# Antibody substitutions against a Microbacteriaceae histidine phosphatase family protein

The binder covers a surface of helices and loops on a histidine phosphatase family protein from Microbacteriaceae, where exposed aromatic side chains lie among charged ones. It is an antibody Fv, with chains VH and VL numbered sequentially rather than by an antibody scheme. All structures and binding outcomes here are computed predictions, not measurements.

Target: MSRTLHIMRHAKSDWSTGEPDHERPLNGRGRKDALAAGRYLASFGRSIDRVLSSSSTRTRETWARVEQEGVSANSIEFLDAIYEASTASALRLLREVPNDAQSVLWLGHFPTVEDLVFTLGQPDDNPAWQRISEKYPTSAIATLEFDGEWSILARESCQLIDFVIPRG

Starting design: VH: QVQLQQSGPELVRPGVSVKISCKGSGYTFTDKGLHWVKQSHAESLEWIGVIIYNFRLPNYNQKFKDKATMTVDISSSTAYLELARLTSEDSAIYYCARGIGPFRIFDYWGQGTLVTVSS VL: DIVMTQTPKFLLVSAGDKVTITCKASQSIEGMVTWYQQKPGQSPKLLIYYASNRYAGVPDRFTGSGYGTDFTFTISTVQAEDLAVYFCQQGDELPITFGGGTKVEIK

A model of the two together, with the target as the first chain:
């Protein structure tokens, strides 16, 4: 009864427009990379049961490109609470996921995405830990697995399966 | 009450090694990255490296890779920085610092350890 | 390595003046800049993180702004106790790098 949690940082955004941070859109590179992220997520051969996304423009646009590559979600929530989530508040949201969900995508922002991975992951000899510690770039996705209910998510409760940096 | 307590000043001759310590208290020592930073007389701060203990991940600044060795003793919540083959260029204040968030924002610093290399 | 170019190196000001310090990163670090204060004989203290967020207990006369490569740190009405060296730091990627510091003196 393995459950899967994908932790994704939004794709590269455009900061030249003078818009408020919450409203900054993806740039051209970010749109291509988000499509590549979609192809990676599609390779799992299943829909994502729940998407928990920040409400910002850049996370919404990232999801739109992921979806364009054939990834579907059984439910998707765009939450202001994720936009500036602390690690503690992120864990609370994840622990509230219903147990009929087997796969979740957390689509959010640095630094919380990296801190979640280092909080939830069991230390092991996976070389991906070195790469994550150096940088969690835009569009990057960590894939974690664990057994049991979402409410058990805690420090070191997950195994790191993969860390990818999709590029279009 | 997070606290990082460093060992006292060192006066040493060129060519020897020195090992300085940083004892953490008031938090779970293994939950955070512990960084080392050099401050020379030129009013510059240089990052030496970080160790994330639970993941056994030392990351060194390439400039210090052959100079510095970072280790941790869990049972005493103490980190160590060993500096090898000292020269006058190694004379500086050395800080340990705790990283928060993604391990790259230093919310608590030790008091610093002055290392003086003299002939 | 990301170079943080900090200016000016030195400011001599009067109490009540506005202090402005800038840092320019050699590549985009988005909002991943941190500002520290180091008073004489003390360790650095965290003031501002993620470009604009004040750390707990930091007075509101200290502000930060910027995104991408250009960042600004401001003391709106400098006080005598603000005599220090101020440093910017990027946290976007390893190795962590610092600006060259700005010494602020109060006459």

CDR-H2 lies over the target's Phe118, Pro123 and Trp129, and CDR-H3 over Phe110, Pro111 and Glu114. VL reaches Arg9, Trp15 and Lys135. Each mutant is made from, and compared with, the best design so far.

## VH isoleucine 52 to glutamate, phenylalanine 103 to tyrosine and arginine 104 to serine

Ile52 in CDR-H2 and Phe103 in CDR-H3 both rest against the target's Phe118. VH Arg104 lies against target Phe110, forms a salt bridge with Glu114 and hydrogen-bonds to the backbone of Ser133 and Glu134.

Predicted affinity falls sharply, and the model finds no reliable placement for the mutant. Charge beside an aromatic ring and loss of the salt bridge are both plausible causes, but they cannot be separated here.

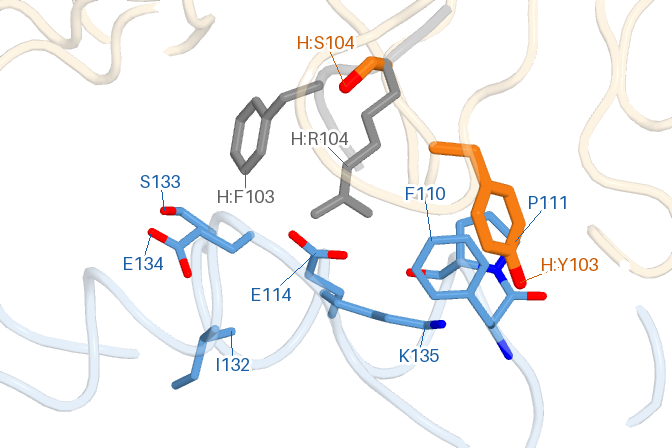
VH phenylalanine 103 to tyrosine and arginine 104 to serine, overlaid on the earlier pose near target Phe110 and Glu114, with old side chains gray, new ones orange and target residues blue. Throughout, dashed lines are the polar contacts of just the one model drawn; the text follows the consensus of the predictions, so the two can differ.

## VL glutamate 30 to aspartate

Glu30, in CDR-L1, forms a salt bridge with the target's Arg9.

Predicted affinity is essentially unchanged, so glutamate stays. Aspartate keeps that bridge and adds one to target Lys12, suggesting that either acid suits this basic patch. Exposed salt bridges often gain little because they compete with water.

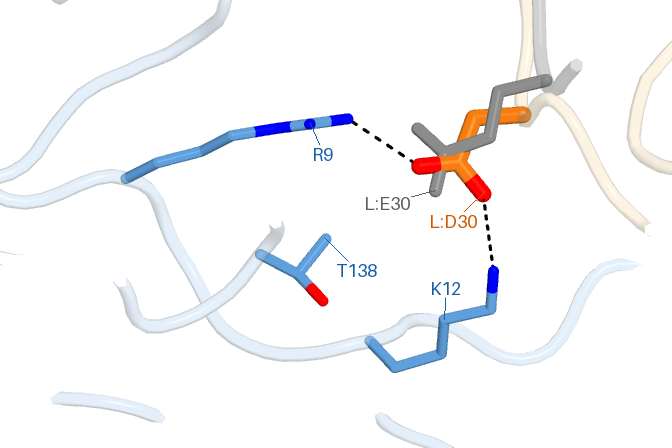
VL glutamate 30 to aspartate, with target Arg9, Lys12 and Thr138.

## VH aspartate 31 to proline and phenylalanine 55 to arginine, with VL leucine 94 to glutamate

VH Asp31, in CDR-H1, pairs with the target's Arg155, and VH Phe55 contacts Phe118, Pro123 and Trp129. VL Leu94, in CDR-L3, leans on target Glu134 and shares a backbone hydrogen bond with it.

The mutant is far less likely to bind, by the model, and has no dependable pose. Removing an ion pair, charging a hydrophobic contact and placing acid beside acid could each contribute.

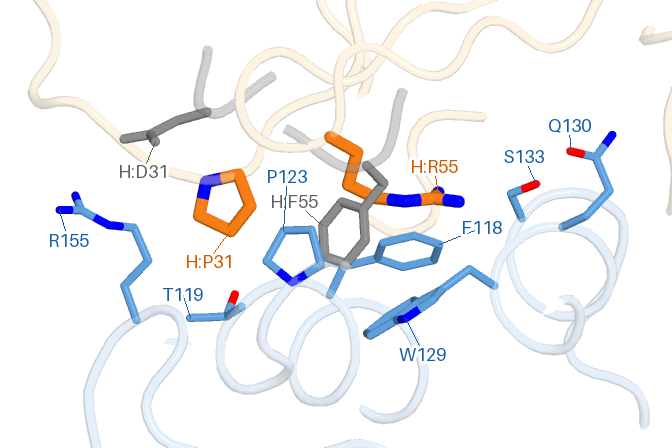
VH phenylalanine 55 to arginine and aspartate 31 to proline, with target Phe118, Pro123, Trp129 and Arg155.

## VH arginine 104 to aspartate

This substitution reverses the charge of the residue that touches target Phe110, Glu114 and the Ser133–Glu134 backbone.

It is predicted to destabilize the complex severely, leaving no credible pose. Aspartate would probably repel Glu114, and its side chain cannot donate hydrogen bonds to backbone carbonyls as arginine does.

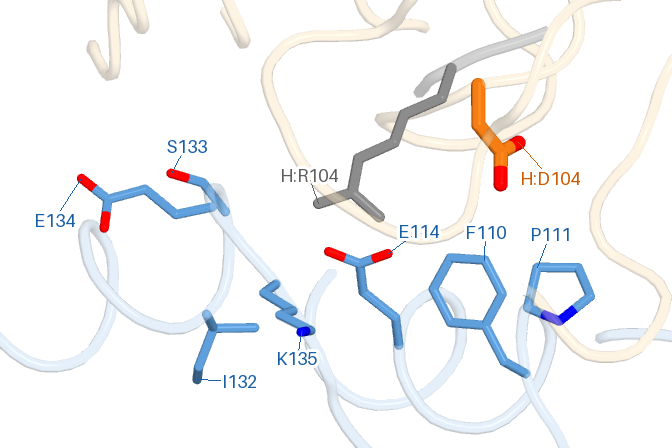
VH arginine 104 to aspartate, with target Phe110, Glu114, Ser133 and Glu134.

## VH glycine 101 to serine

Gly101, in CDR-H3, only grazes the target's Asp115.

The mutant comes out ahead in the prediction and becomes the best design so far. Serine brushes target Pro111 as well as Asp115. Such faint contacts explain little; replacing flexible glycine may instead steady the loop.

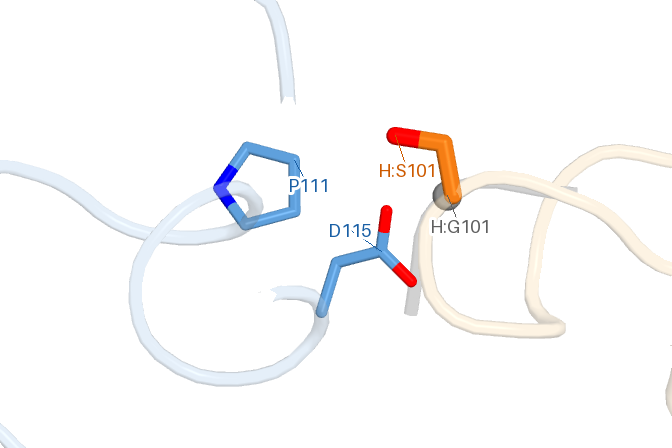
VH glycine 101 to serine, with target Pro111 and Asp115.

## VH serine 101 to lysine

Ser101 makes only light contact with target Pro111 and Asp115.

The prediction shows a tie, and serine is retained. Lysine grazes Pro111 but forms no salt bridge with Asp115, while VH Pro102 loses its contact with Pro111. Having a side chain here may matter more than which one.

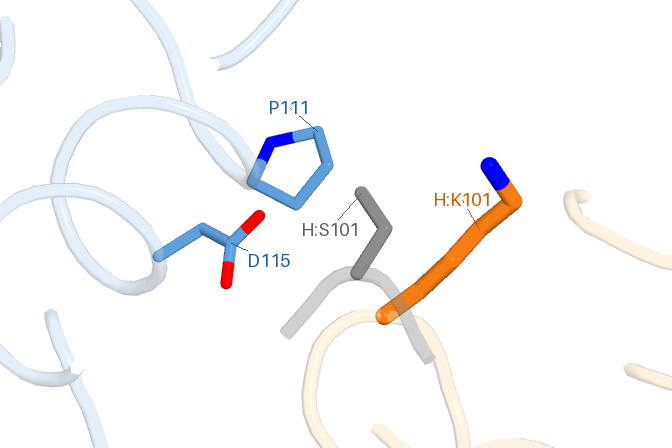
VH serine 101 to lysine, with target Pro111 and Asp115.

## VL leucine 94 to proline

Leu94 now sits against target Ser133 and Glu134, with its backbone hydrogen-bonded to that of Glu134.

Proline is computed to be strongly unfavorable. It still touches Glu134, but the hydrogen bond disappears, probably because proline has no backbone NH. VH Asn59 also loses its hydrogen bond to target Ser133, and VL Glu93 its packing against Lys135.

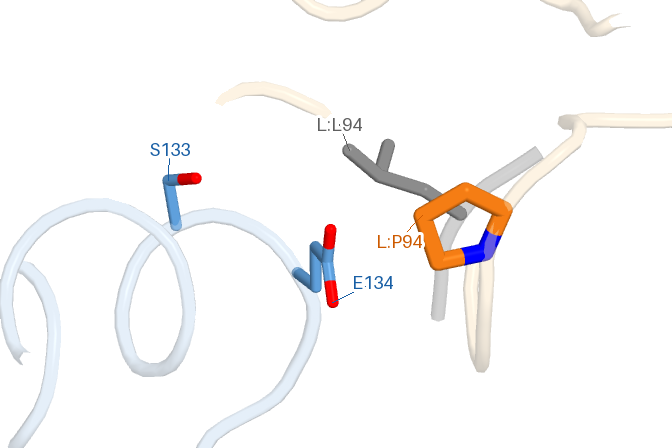
VL leucine 94 to proline, with target Ser133 and Glu134.

## VH leucine 57 to proline

Leu57, in CDR-H2, nestles against the target's Trp129.

Predicted affinity falls, and leucine is kept. Proline makes no lasting target contact. Its compact ring probably cannot reach the tryptophan, and it may also reshape the loop.

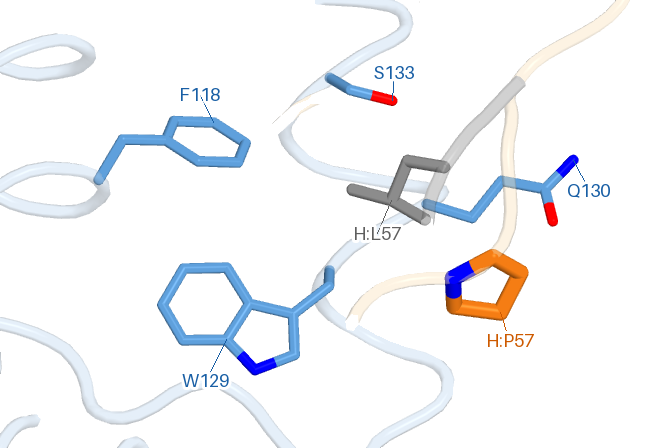
VH leucine 57 to proline, with target Phe118, Trp129, Gln130 and Ser133.

## VH arginine 104 to leucine

Arg104 in the best design so far contacts target Phe110, Glu114 and the backbone of Ser133.

With leucine, the mutant comes out far behind in the prediction and cannot be placed reliably. Since an uncharged residue fares badly too, repulsion is unlikely to be aspartate's only problem. The site appears to need arginine's charge, reach or hydrogen bonding.

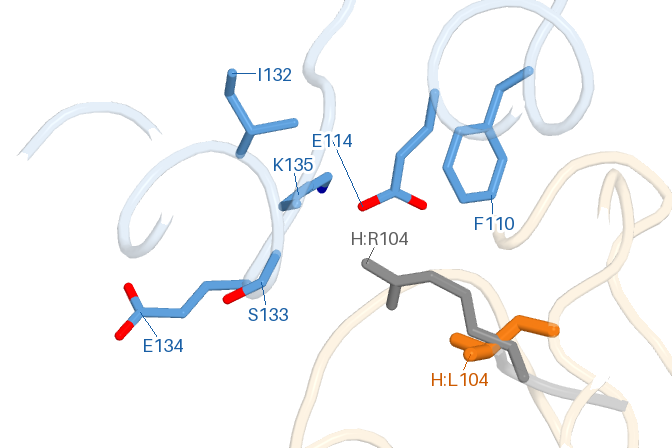
VH arginine 104 to leucine, overlaid on the earlier pose with target Phe110, Glu114 and Ser133.

## VL tyrosine 50 to histidine

Tyr50, in CDR-L2, lies against the target's Pro111.

The substitution is computed to be about neutral and is not adopted. Histidine keeps the contact, while VH Ser101 replaces VH Pro102 against Pro111. Aromatic rings commonly stack on proline, and either seems adequate here.

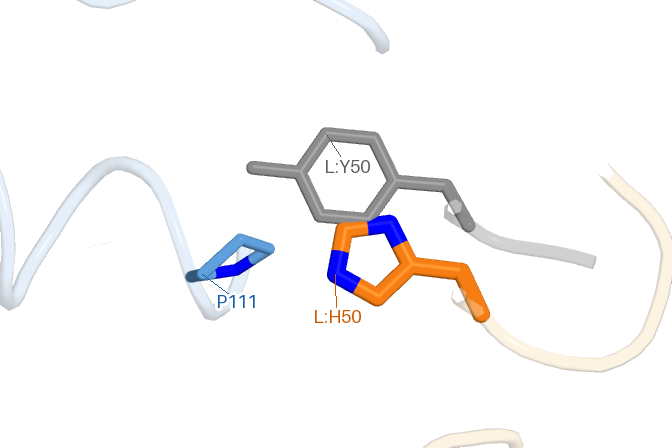
VL tyrosine 50 to histidine, with target Pro111.

## VH asparagine 54 to tyrosine and phenylalanine 55 to tyrosine, with VL glutamate 30 to aspartate

VH Asn54 hydrogen-bonds to target Glu156, and VH Phe55 covers Phe118, Gly121, Pro123 and Trp129. VL Glu30 pairs with target Arg9.

The combination is predicted to destabilize the complex markedly. Tyr54 bonds to Arg155 instead of Glu156, Tyr55 keeps the old contacts except Gly121, and Asp30 bridges Arg9 and Lys12. VH Ser101 settles against Pro111. Because Asp30 alone is neutral in the prediction, suspicion falls on one or both tyrosines.

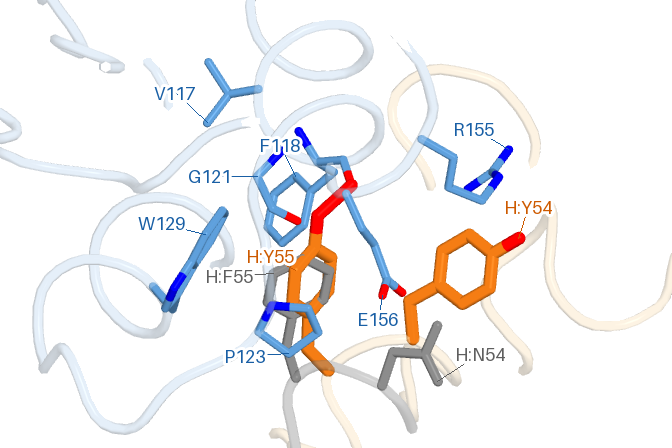
VH asparagine 54 to tyrosine and phenylalanine 55 to tyrosine, with target Phe118, Pro123, Trp129, Arg155 and Glu156.

## VH leucine 57 to aspartate

Here an acid replaces the leucine beside target Trp129.

The mutant is less likely to bind, by the model. Aspartate merely skims target Gln130, and new contacts elsewhere, VH Ser101 with Pro111 and VL Glu30 with Lys12, do not compensate. Both proline and aspartate give up Trp129, pointing to a need for a nonpolar side chain with enough reach.

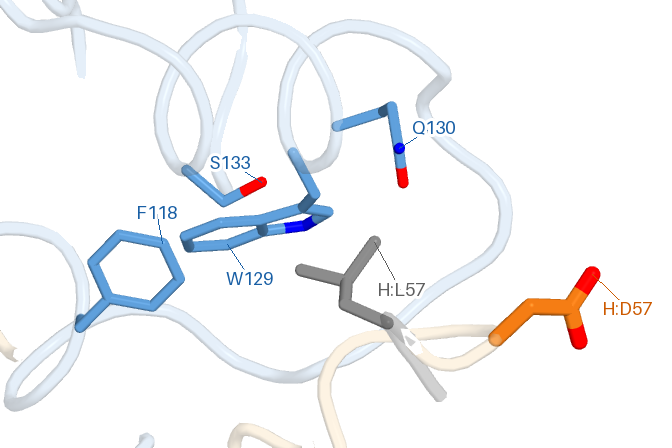
VH leucine 57 to aspartate, with target Phe118, Trp129, Gln130 and Ser133.

## VL glycine 31 to lysine

Gly31, in CDR-L1, has no persistent contact with the target.

Predicted affinity rises, making this mutant the best design so far. Lysine just reaches target Phe110 and forms no salt bridge. That contact hardly accounts for the gain, though a less flexible loop might.

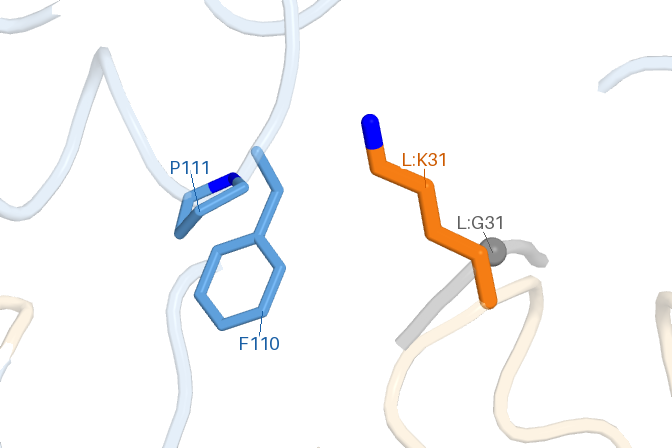
VL glycine 31 to lysine, with target Phe110 and Pro111.

## VH phenylalanine 55 to tyrosine

This time a hydroxyl is the only addition, on the ring that contacts target Phe118, Pro123 and Trp129.

The substitution is computed to be unfavorable and is dropped. Tyr55 holds no stable target contact, although VL Leu94 gains one with Ser133. Tyrosine stays on the patch in the earlier triple mutant, so it can fit, but burying its hydroxyl may be costly.

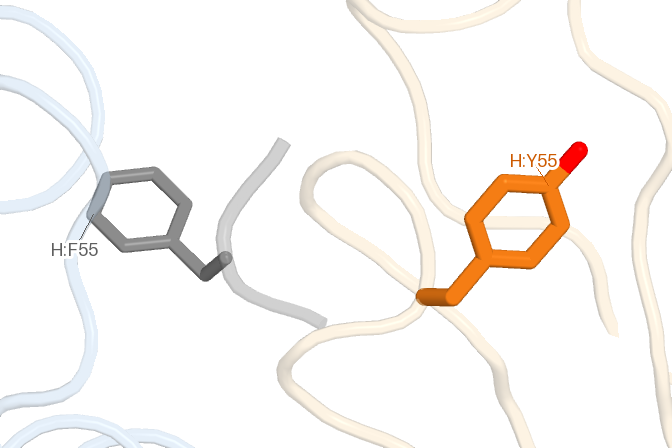
VH phenylalanine 55 to tyrosine, with the old binder overlaid on the new pose and no target residue near enough to draw.

## VH aspartate 31 to glutamate, tyrosine 53 to proline and proline 58 to threonine

Asp31 rests against target Arg155 and forms a salt bridge with it. In CDR-H2, Tyr53 has no consistent target contact, and Pro58 lightly touches Gln130.

Together these are predicted to stabilize the complex, and all are carried forward. Glu31 preserves the Arg155 contacts, Pro53 stays clear of the target, and the Thr58 backbone hydrogen-bonds to Gln130. VL Tyr67 also gains contact with target Asp21. The new hydrogen bond or a reshaped CDR-H2 could help, but no substitution can be credited individually.

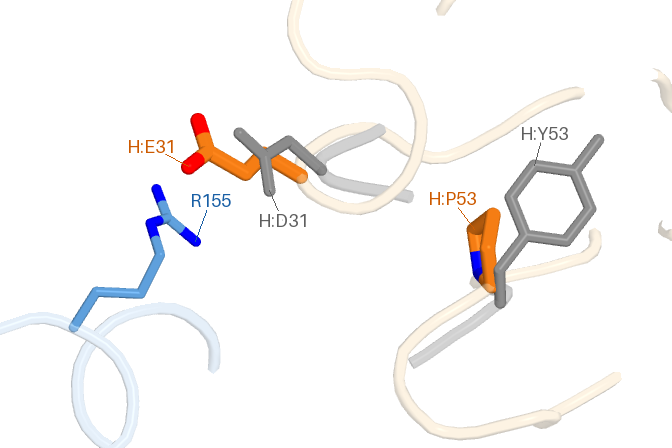
VH aspartate 31 to glutamate and tyrosine 53 to proline, with target Arg155.

## The resulting design

The best design overall carries VH Glu31, Pro53, Thr58 and Ser101, plus VL Lys31. It comes out far ahead of the start in the prediction, with a confidently modelled interface.

Final design: VH: QVQLQQSGPELVRPGVSVKISCKGSGYTFTEKGLHWVKQSHAESLEWIGVIIPNFRLTNYNQKFKDKATMTVDISSSTAYLELARLTSEDSAIYYCARGISPFRIFDYWGQGTLVTVSS VL: DIVMTQTPKFLLVSAGDKVTITCKASQSIEKMVTWYQQKPGQSPKLLIYYASNRYAGVPDRFTGSGYGTDFTFTISTVQAEDLAVYFCQQGDELPITFGGGTKVEIK

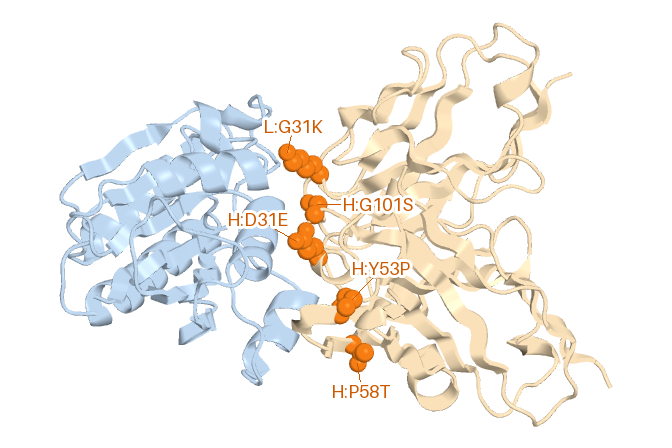
The whole final complex, with the target pale blue, the binder pale orange and side chains that differ from the start as orange spheres.

## What this target wants from a binder

The predictions favor arginine at VH 104, facing target Phe110, Glu114 and the Ser133 backbone. They also favor nonpolar cover for the target's Phe118, Pro123 and Trp129, notably phenylalanine at VH 55 and leucine at VH 57. VH Ile52 and Phe103 join this patch but are never varied alone. VL 94 appears to need a backbone NH for target Glu134.

Around that core, the modelled interface places acids at VH 31 and VL 30, opposite target Arg155 and Arg9, and an aromatic ring at VL 50 against Pro111. Serine or lysine at VH 101 and lysine at VL 31 are preferred to glycine.

The predictions argue against aspartate or leucine at VH 104, tyrosine at VH 55, proline or aspartate at VH 57, and proline at VL 94.